The starting design was a 94-residue minibinder modelled against a lyase from Escherichia coli.

Target: MSNTYQKRKASKEYGLYNQCKKLNDDELFRLLDDHNSLKRISSARVLQLRGGQDAVRLVIEFCSDKNYIRRDIGAFILGQIKICKKCEDNVFNILNNMALNDKSACVRATAIESTAQRCKKNPIYSPKIVEQSQITAFDKSTNVRRATAFAISVINDKATIPLLINLLKDPNGDVRNLA

Starting design: MSKYFESIEERIEFLEKEDESPEFKELVKVVRKFAKGAENFILLVLIKVIGPDKSPEERKKILKKIIEKIRELIKKGKGIKELIEFLEELVKEL

The predicted pose of the binder on its target:
Amino acid sequence: MSNTYQKRKASKEYGLYNQCKKLNDDELFRLLDDHNSLKRISSARVLQLRGGQDAVRLVIEFCSDKNYIRRDIGAFILGQIKICKKCEDNVFNILNNMALNDKSACVRATAIESTAQRCKKNPIYSPKIVEQSQITAFDKSTNVRRATAFAISVINDKATIPLLINLLKDPNGDVRNLA
Amino acid sequence: MSKYFESIEERIEFLEKEDESPEFKELVKVVRKFAKGAENFILLVLIKVIGPDKSPEERKKILKKIIEKIRELIKKGKGIKELIEFLEELVKEL
């Protein structure tokens, strides 16, 4: 079942990731603005692996930038970046605020998925995912509603079942047809 | 658009590998026949309605009940609205 195109793409992504691992954090941060999305994602994943207080601070600055592309990759990084325990609440709250309030549907969807990634590692946030989902399940954007469905699928809370059933009822099939 | 994280399709594929039961495999089969284009989201909803904390025997009973209902809906030419009505009643039982 192997696909030559998929193997070639995976090899290119692995090569870029290995090149990024040789870079210092300043160089990685410059690549977050590169026009090539594979370079942006590869550098982001290295930052996630390294973590560190300085890297987290700079990523948080990206999360409030005027440019939604920076906010989007910032939200992605915060979803999986290595951080200390005392920073967990602040990072989750930033992501939760972006999930509810960012003007870009793309950023709201990424932030929702990133809150779920934090919650997978630290289930104490599950009630906050339920609260968030009461709003985001009714978002005007199909992508936000789909991200919501993913986020509540990774938590074990019976309160999410009515939300999932309601998303199945979507009258124009936005969530159903795009799955 | 989840360009960074797994898709719903990938989530369902993982769950298919994790659950070896013949009832779950049959559920996937009947849902794919019932709901072309939306099958993965419907499967996600069904998995969550069943829930994680059922005994193997309870899970088997619930799966058989859902499979029988979906087969009935296919035979009668019914669709998602009737499935939703069934799920709303099923959740009251669980």

The binder sat on a largely helical surface. Its N-terminal loop laid Tyr4 and Phe5 around target Phe76, while its third and fifth helices covered target Leu164 and Leu168. All structures and outcomes here were computed rather than measured, with each replacement judged by a prediction of the interface. Every variant was made from, and compared with, the best design so far, termed the parent.

The first replacement was F41L in the third helix, where Phe41 touched target Ala149, Leu164, Leu167, Leu168, Val175 and Arg176. The variant ranked better and became the parent. Leu41 kept Leu167, Leu168 and Arg176 and reached Leu178, while binder Lys48 gained a hydrogen bond to the backbone of target Ile152. The smaller side chain may have let the helix settle more comfortably.

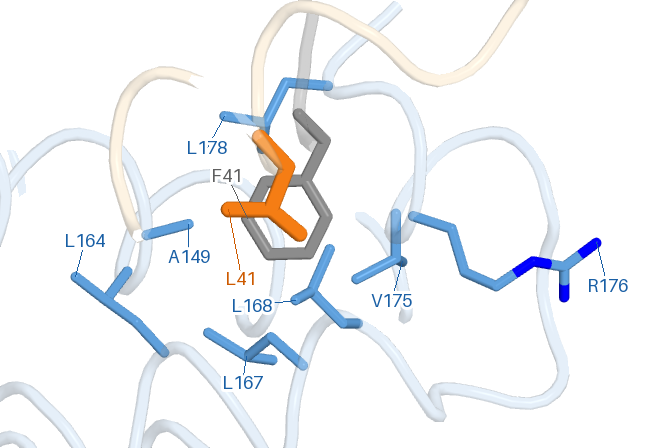
F41L near target Leu167, Leu168 and Arg176, with the old side chain gray, the new one orange and target residues blue. Each close-up shows one of several predicted models, with close polar atoms joined by dashes; some don't hold up in repeat predictions, and the text doesn't count them.

I8L altered a first-helix residue resting on target Phe150 and Leu178. Predicted binding was essentially unchanged, and the parent was retained. Leu8 traded Phe150 for Ala149, apparently an even exchange of hydrophobic contacts.

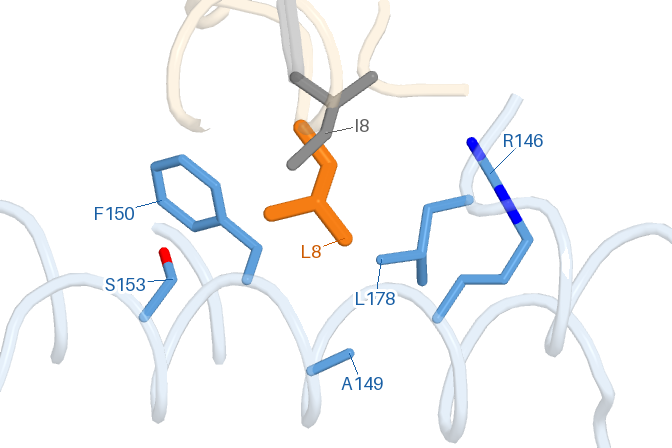
I8L beside target Ala149, Phe150 and Leu178.

F5M and I8K were combined next. Phe5 lay against target Phe76, Gln80, Glu113, Ser114 and Gln117, and Ile8 against Phe150 and Leu178. This variant ranked far worse. Met5 found no stable contact, Lys8 only grazed target Asn177 and Ala179, and binder Tyr4 lost its hydrogen bonds. Removing the ring or introducing charge at a hydrophobic patch could each have been responsible.

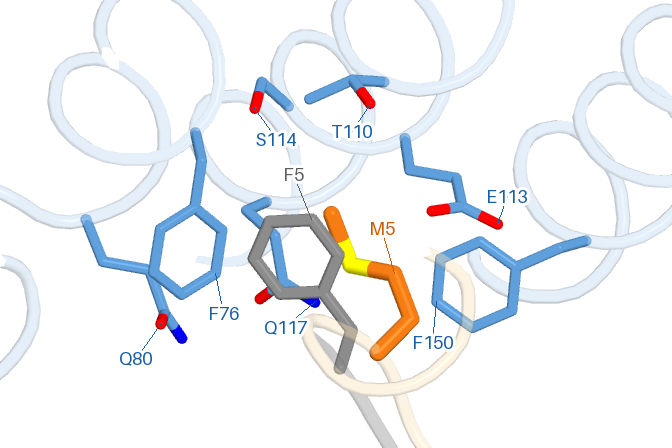
F5M with target Phe76, Gln80, Glu113 and Gln117.

Y4R with F5T replaced both aromatic residues of the loop. Tyr4 had contacted target Ile41, Ile73, Phe76 and Thr110, and hydrogen-bonded to Asp72 and, through its backbone, Arg45. The pair was expected to reduce affinity. Arg4 made no lasting contact and Thr5 merely brushed target Glu113, suggesting that these polar side chains could not reproduce the packing of the rings.

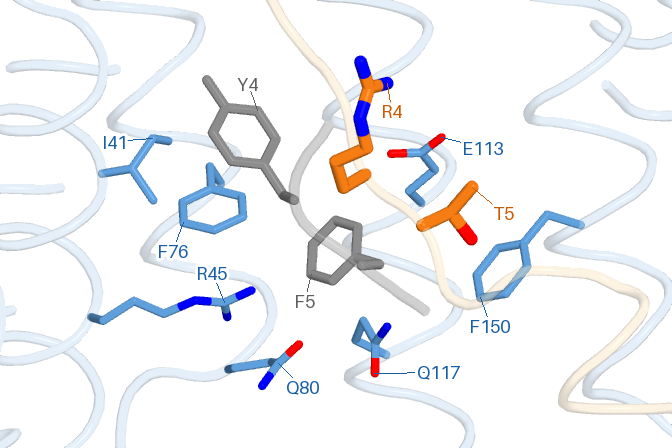
Y4R and F5T near target Ile41, Arg45, Phe76 and Glu113.

L41V and L44T shortened Leu41, on target Leu167, Leu168, Arg176 and Leu178, and Leu44, on target Ser153. Predicted binding was much weaker. Thr44 still met Ser153, but Val41 exchanged Leu167 for Asn177, and binder Val45 lost target Leu168. Together, the short, beta-branched residues probably underfilled this hydrophobic surface.

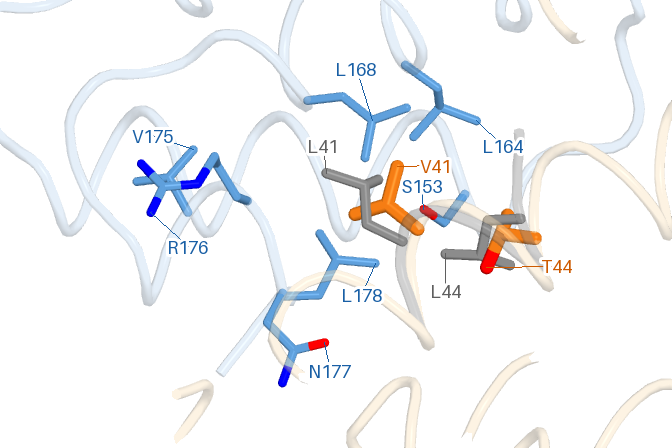
L41V and L44T with target Ser153, Leu168 and Asn177.

Y4F removed the hydroxyl that could bond to target Asp72, while the accompanying L44F enlarged the residue on target Ser153. The combination was predicted to destabilize the complex greatly. Phe4 lost the Asp72 bond and shifted toward target Gln80, which binder Phe5 no longer touched; Phe44 added target Leu178. The hydroxyl may have positioned the loop, although the extra bulk at position 44 could also have mattered.

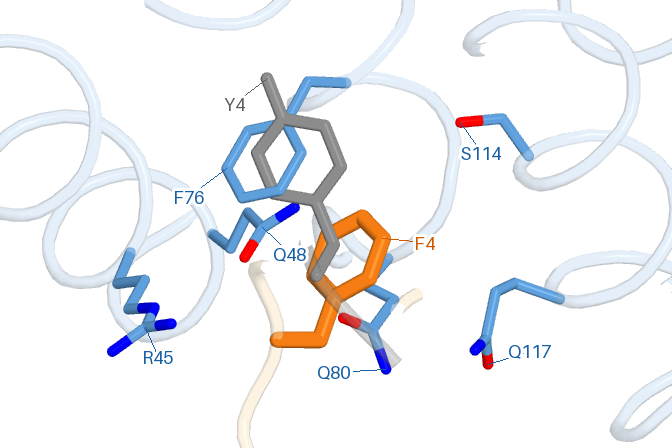
Y4F near target Arg45, Phe76 and Gln80, with the old binder laid onto the new pose.

V45I lengthened a third-helix side chain lying on target Leu164 and Leu168. It was expected to enhance affinity and was carried forward. Ile45 kept both leucines and reached target Ile165, so the added carbon likely filled spare hydrophobic space.

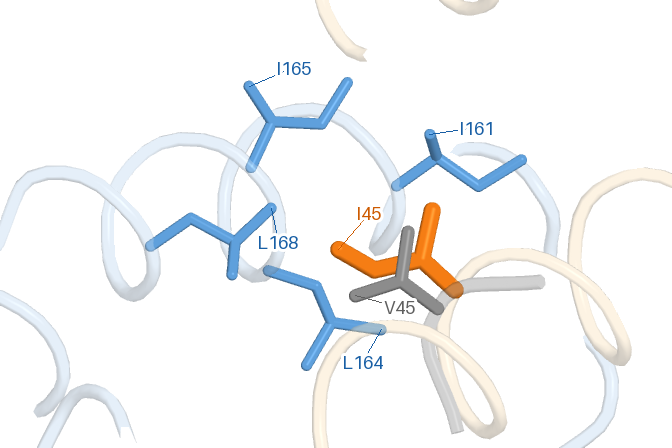
V45I among target Leu164, Ile165 and Leu168.

F5L alone replaced the ring that spanned the target from Phe76 to Gln117. The variant ranked worse. Leu5 left that site and only skimmed target Arg45, while binder Glu6 lost target Phe150. Hydrophobicity was apparently insufficient without a broad, flat ring.

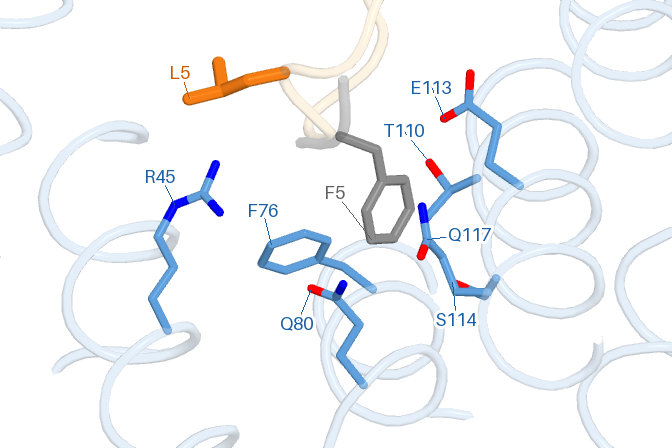
F5L with target Arg45, Phe76 and Gln117.

I8F was paired with P52A, changing Ile8, on target Phe150 and Leu178, and the loop residue Pro52, on target Asn156. Predicted binding was stronger, and both replacements entered the parent. Phe8 covered target Ala149, Phe150 and Leu178, and binder Arg11 gained packing against Phe150 and Ser153, whereas Ala52 had no persistent contact. Fuller coverage by the ring was a plausible cause, but neither replacement was tested alone.

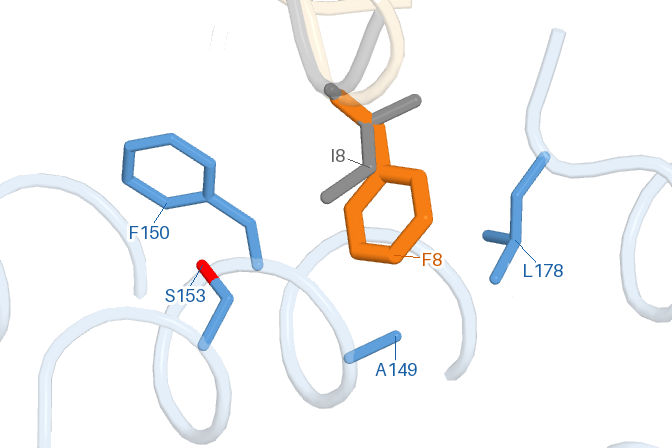
I8F against target Ala149, Phe150 and Leu178.

In the fifth helix, E88V replaced a glutamate that touched target Ile165 and formed a salt bridge with Lys169. This was expected to reduce affinity sharply. Val88 scarcely reached Ile165, and binder Ile80 lost target Leu168. The charge pair had probably helped hold this helix against the target.

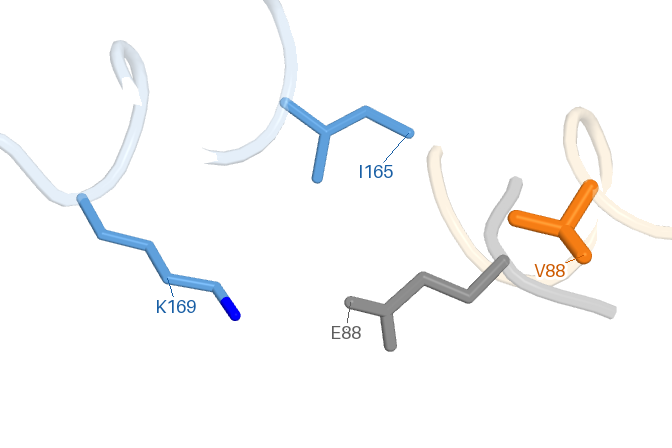
E88V beside target Ile165 and Lys169.

E6I and L87D followed. Glu6 formed a salt bridge with target Lys120 and lay on Phe150, while Leu87 lightly touched target Ile165. The variant ranked far worse. The prediction gave no reliable placement of the binder, so new contacts could not be read. Losing the salt bridge and putting a charge near a hydrophobic surface were both possible causes.

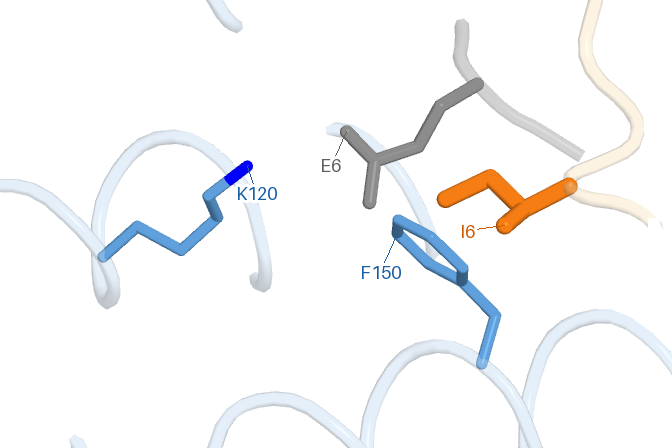
E6I near target Lys120 and Phe150, with the variant laid onto the earlier design's pose.

E9R and V91Y changed two peripheral residues: Glu9 grazed target Leu178 and Ala179, and Val91 grazed target Ile161. The pair was predicted to stabilize the complex and was adopted. Arg9 had no consistent partner, but Tyr91 lay across target Ile161 and Pro162. That new packing offered the likelier explanation, though the charge reversal may have contributed.

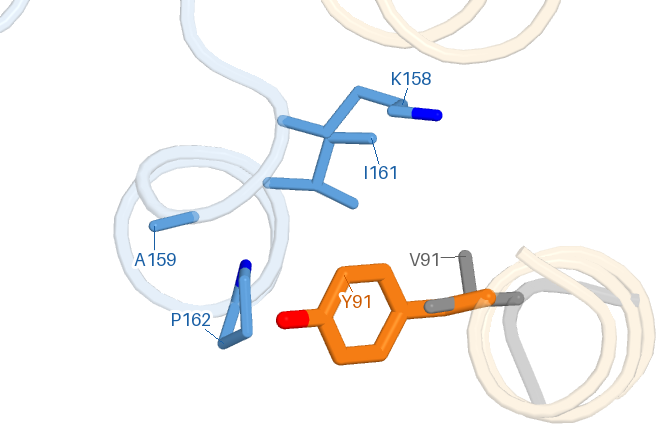
V91Y with target Ile161 and Pro162.

A52L enlarged a loop residue in faint contact with target Asn156. Predicted binding was weaker. Leu52 leaned on target Lys158, whose salt bridge with binder Asp53 disappeared, so the added bulk seemed to displace a more useful interaction.

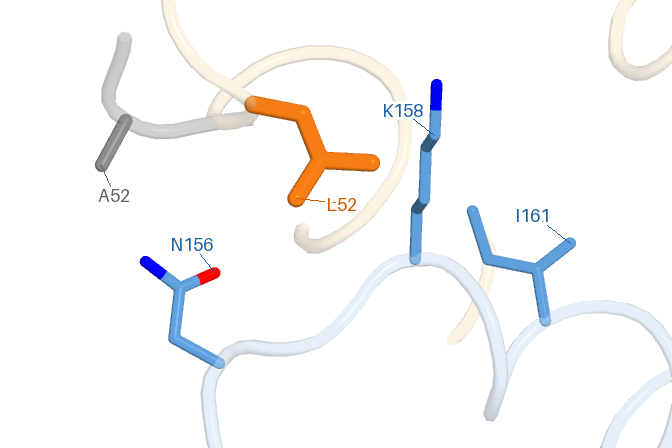
A52L near target Asn156 and Lys158, with the old binder laid onto the new pose.

R11E reversed a first-helix charge. Arg11 sat near the like-charged target Lys120, packed against Phe150 and Val154, and hydrogen-bonded to the backbone of Ser153. The replacement was predicted to destabilize the complex severely. Glu11 held no stable contact, and binder Glu6 lost its salt bridge to target Lys120. Arginine's reach and hydrogen-bond donors presumably outweighed any repulsion.

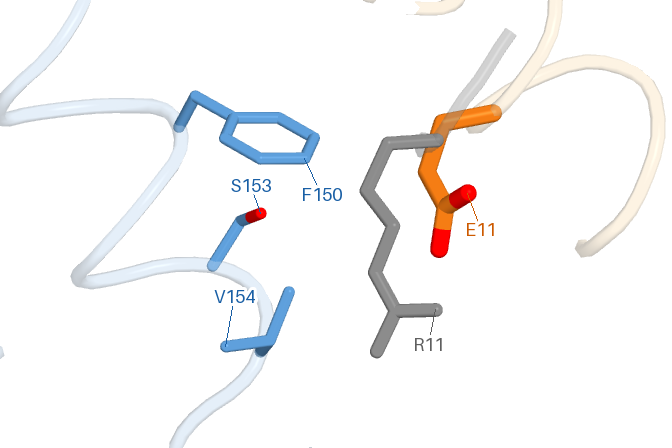
R11E with target Phe150, Ser153 and Val154.

F5V and Y91H shrank Phe5, in the site beside target Phe76, and Tyr91, on target Ile161 and Pro162. The variant ranked far worse. Val5 lost hold of the target, binder Tyr4 lost its hydrogen bonds, and His91 retained only Ile161. The loop disruption resembled that in other Phe5 variants, although the histidine's share could not be separated.

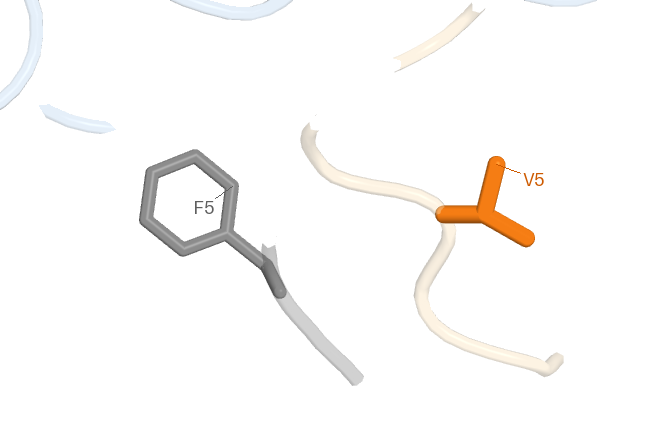
F5V, with the old binder laid onto the new pose and no target residue close enough to be drawn.

The best design carried I8F, E9R, F41L, V45I, P52A and V91Y. It ranked far better than the start, and its interface was predicted with confidence.

Final design: MSKYFESFRERIEFLEKEDESPEFKELVKVVRKFAKGAENLILLILIKVIGADKSPEERKKILKKIIEKIRELIKKGKGIKELIEFLEELYKEL

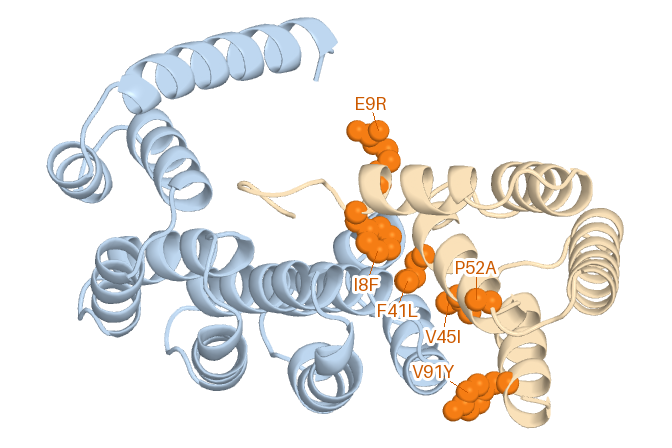
The final complex, with the target pale blue, the binder pale orange and side chains that differ from the start as orange spheres.

The predictions favored aromatic residues near the binder's N-terminus: Tyr4 bonded to target Asp72, Phe5 beside target Phe76 and, less certainly, Phe8 on target Phe150. The hydrophobic patch around target Leu164, Ile165 and Leu168 suited Leu41, Leu44 and Ile45, with Tyr91 probably extending coverage to target Ile161 and Pro162. Among polar contacts, the predictions favored Arg11 on the target's Ser153 backbone and Glu88 opposite target Lys169, with more tentative support for Glu6 and Asp53 opposite target Lys120 and Lys158. They argued against non-aromatic residues at binder position 5, shortening positions 41 and 44 together, bulky leucine at position 52, reversing the charge at position 11, and giving up the salt bridges to the target's lysines.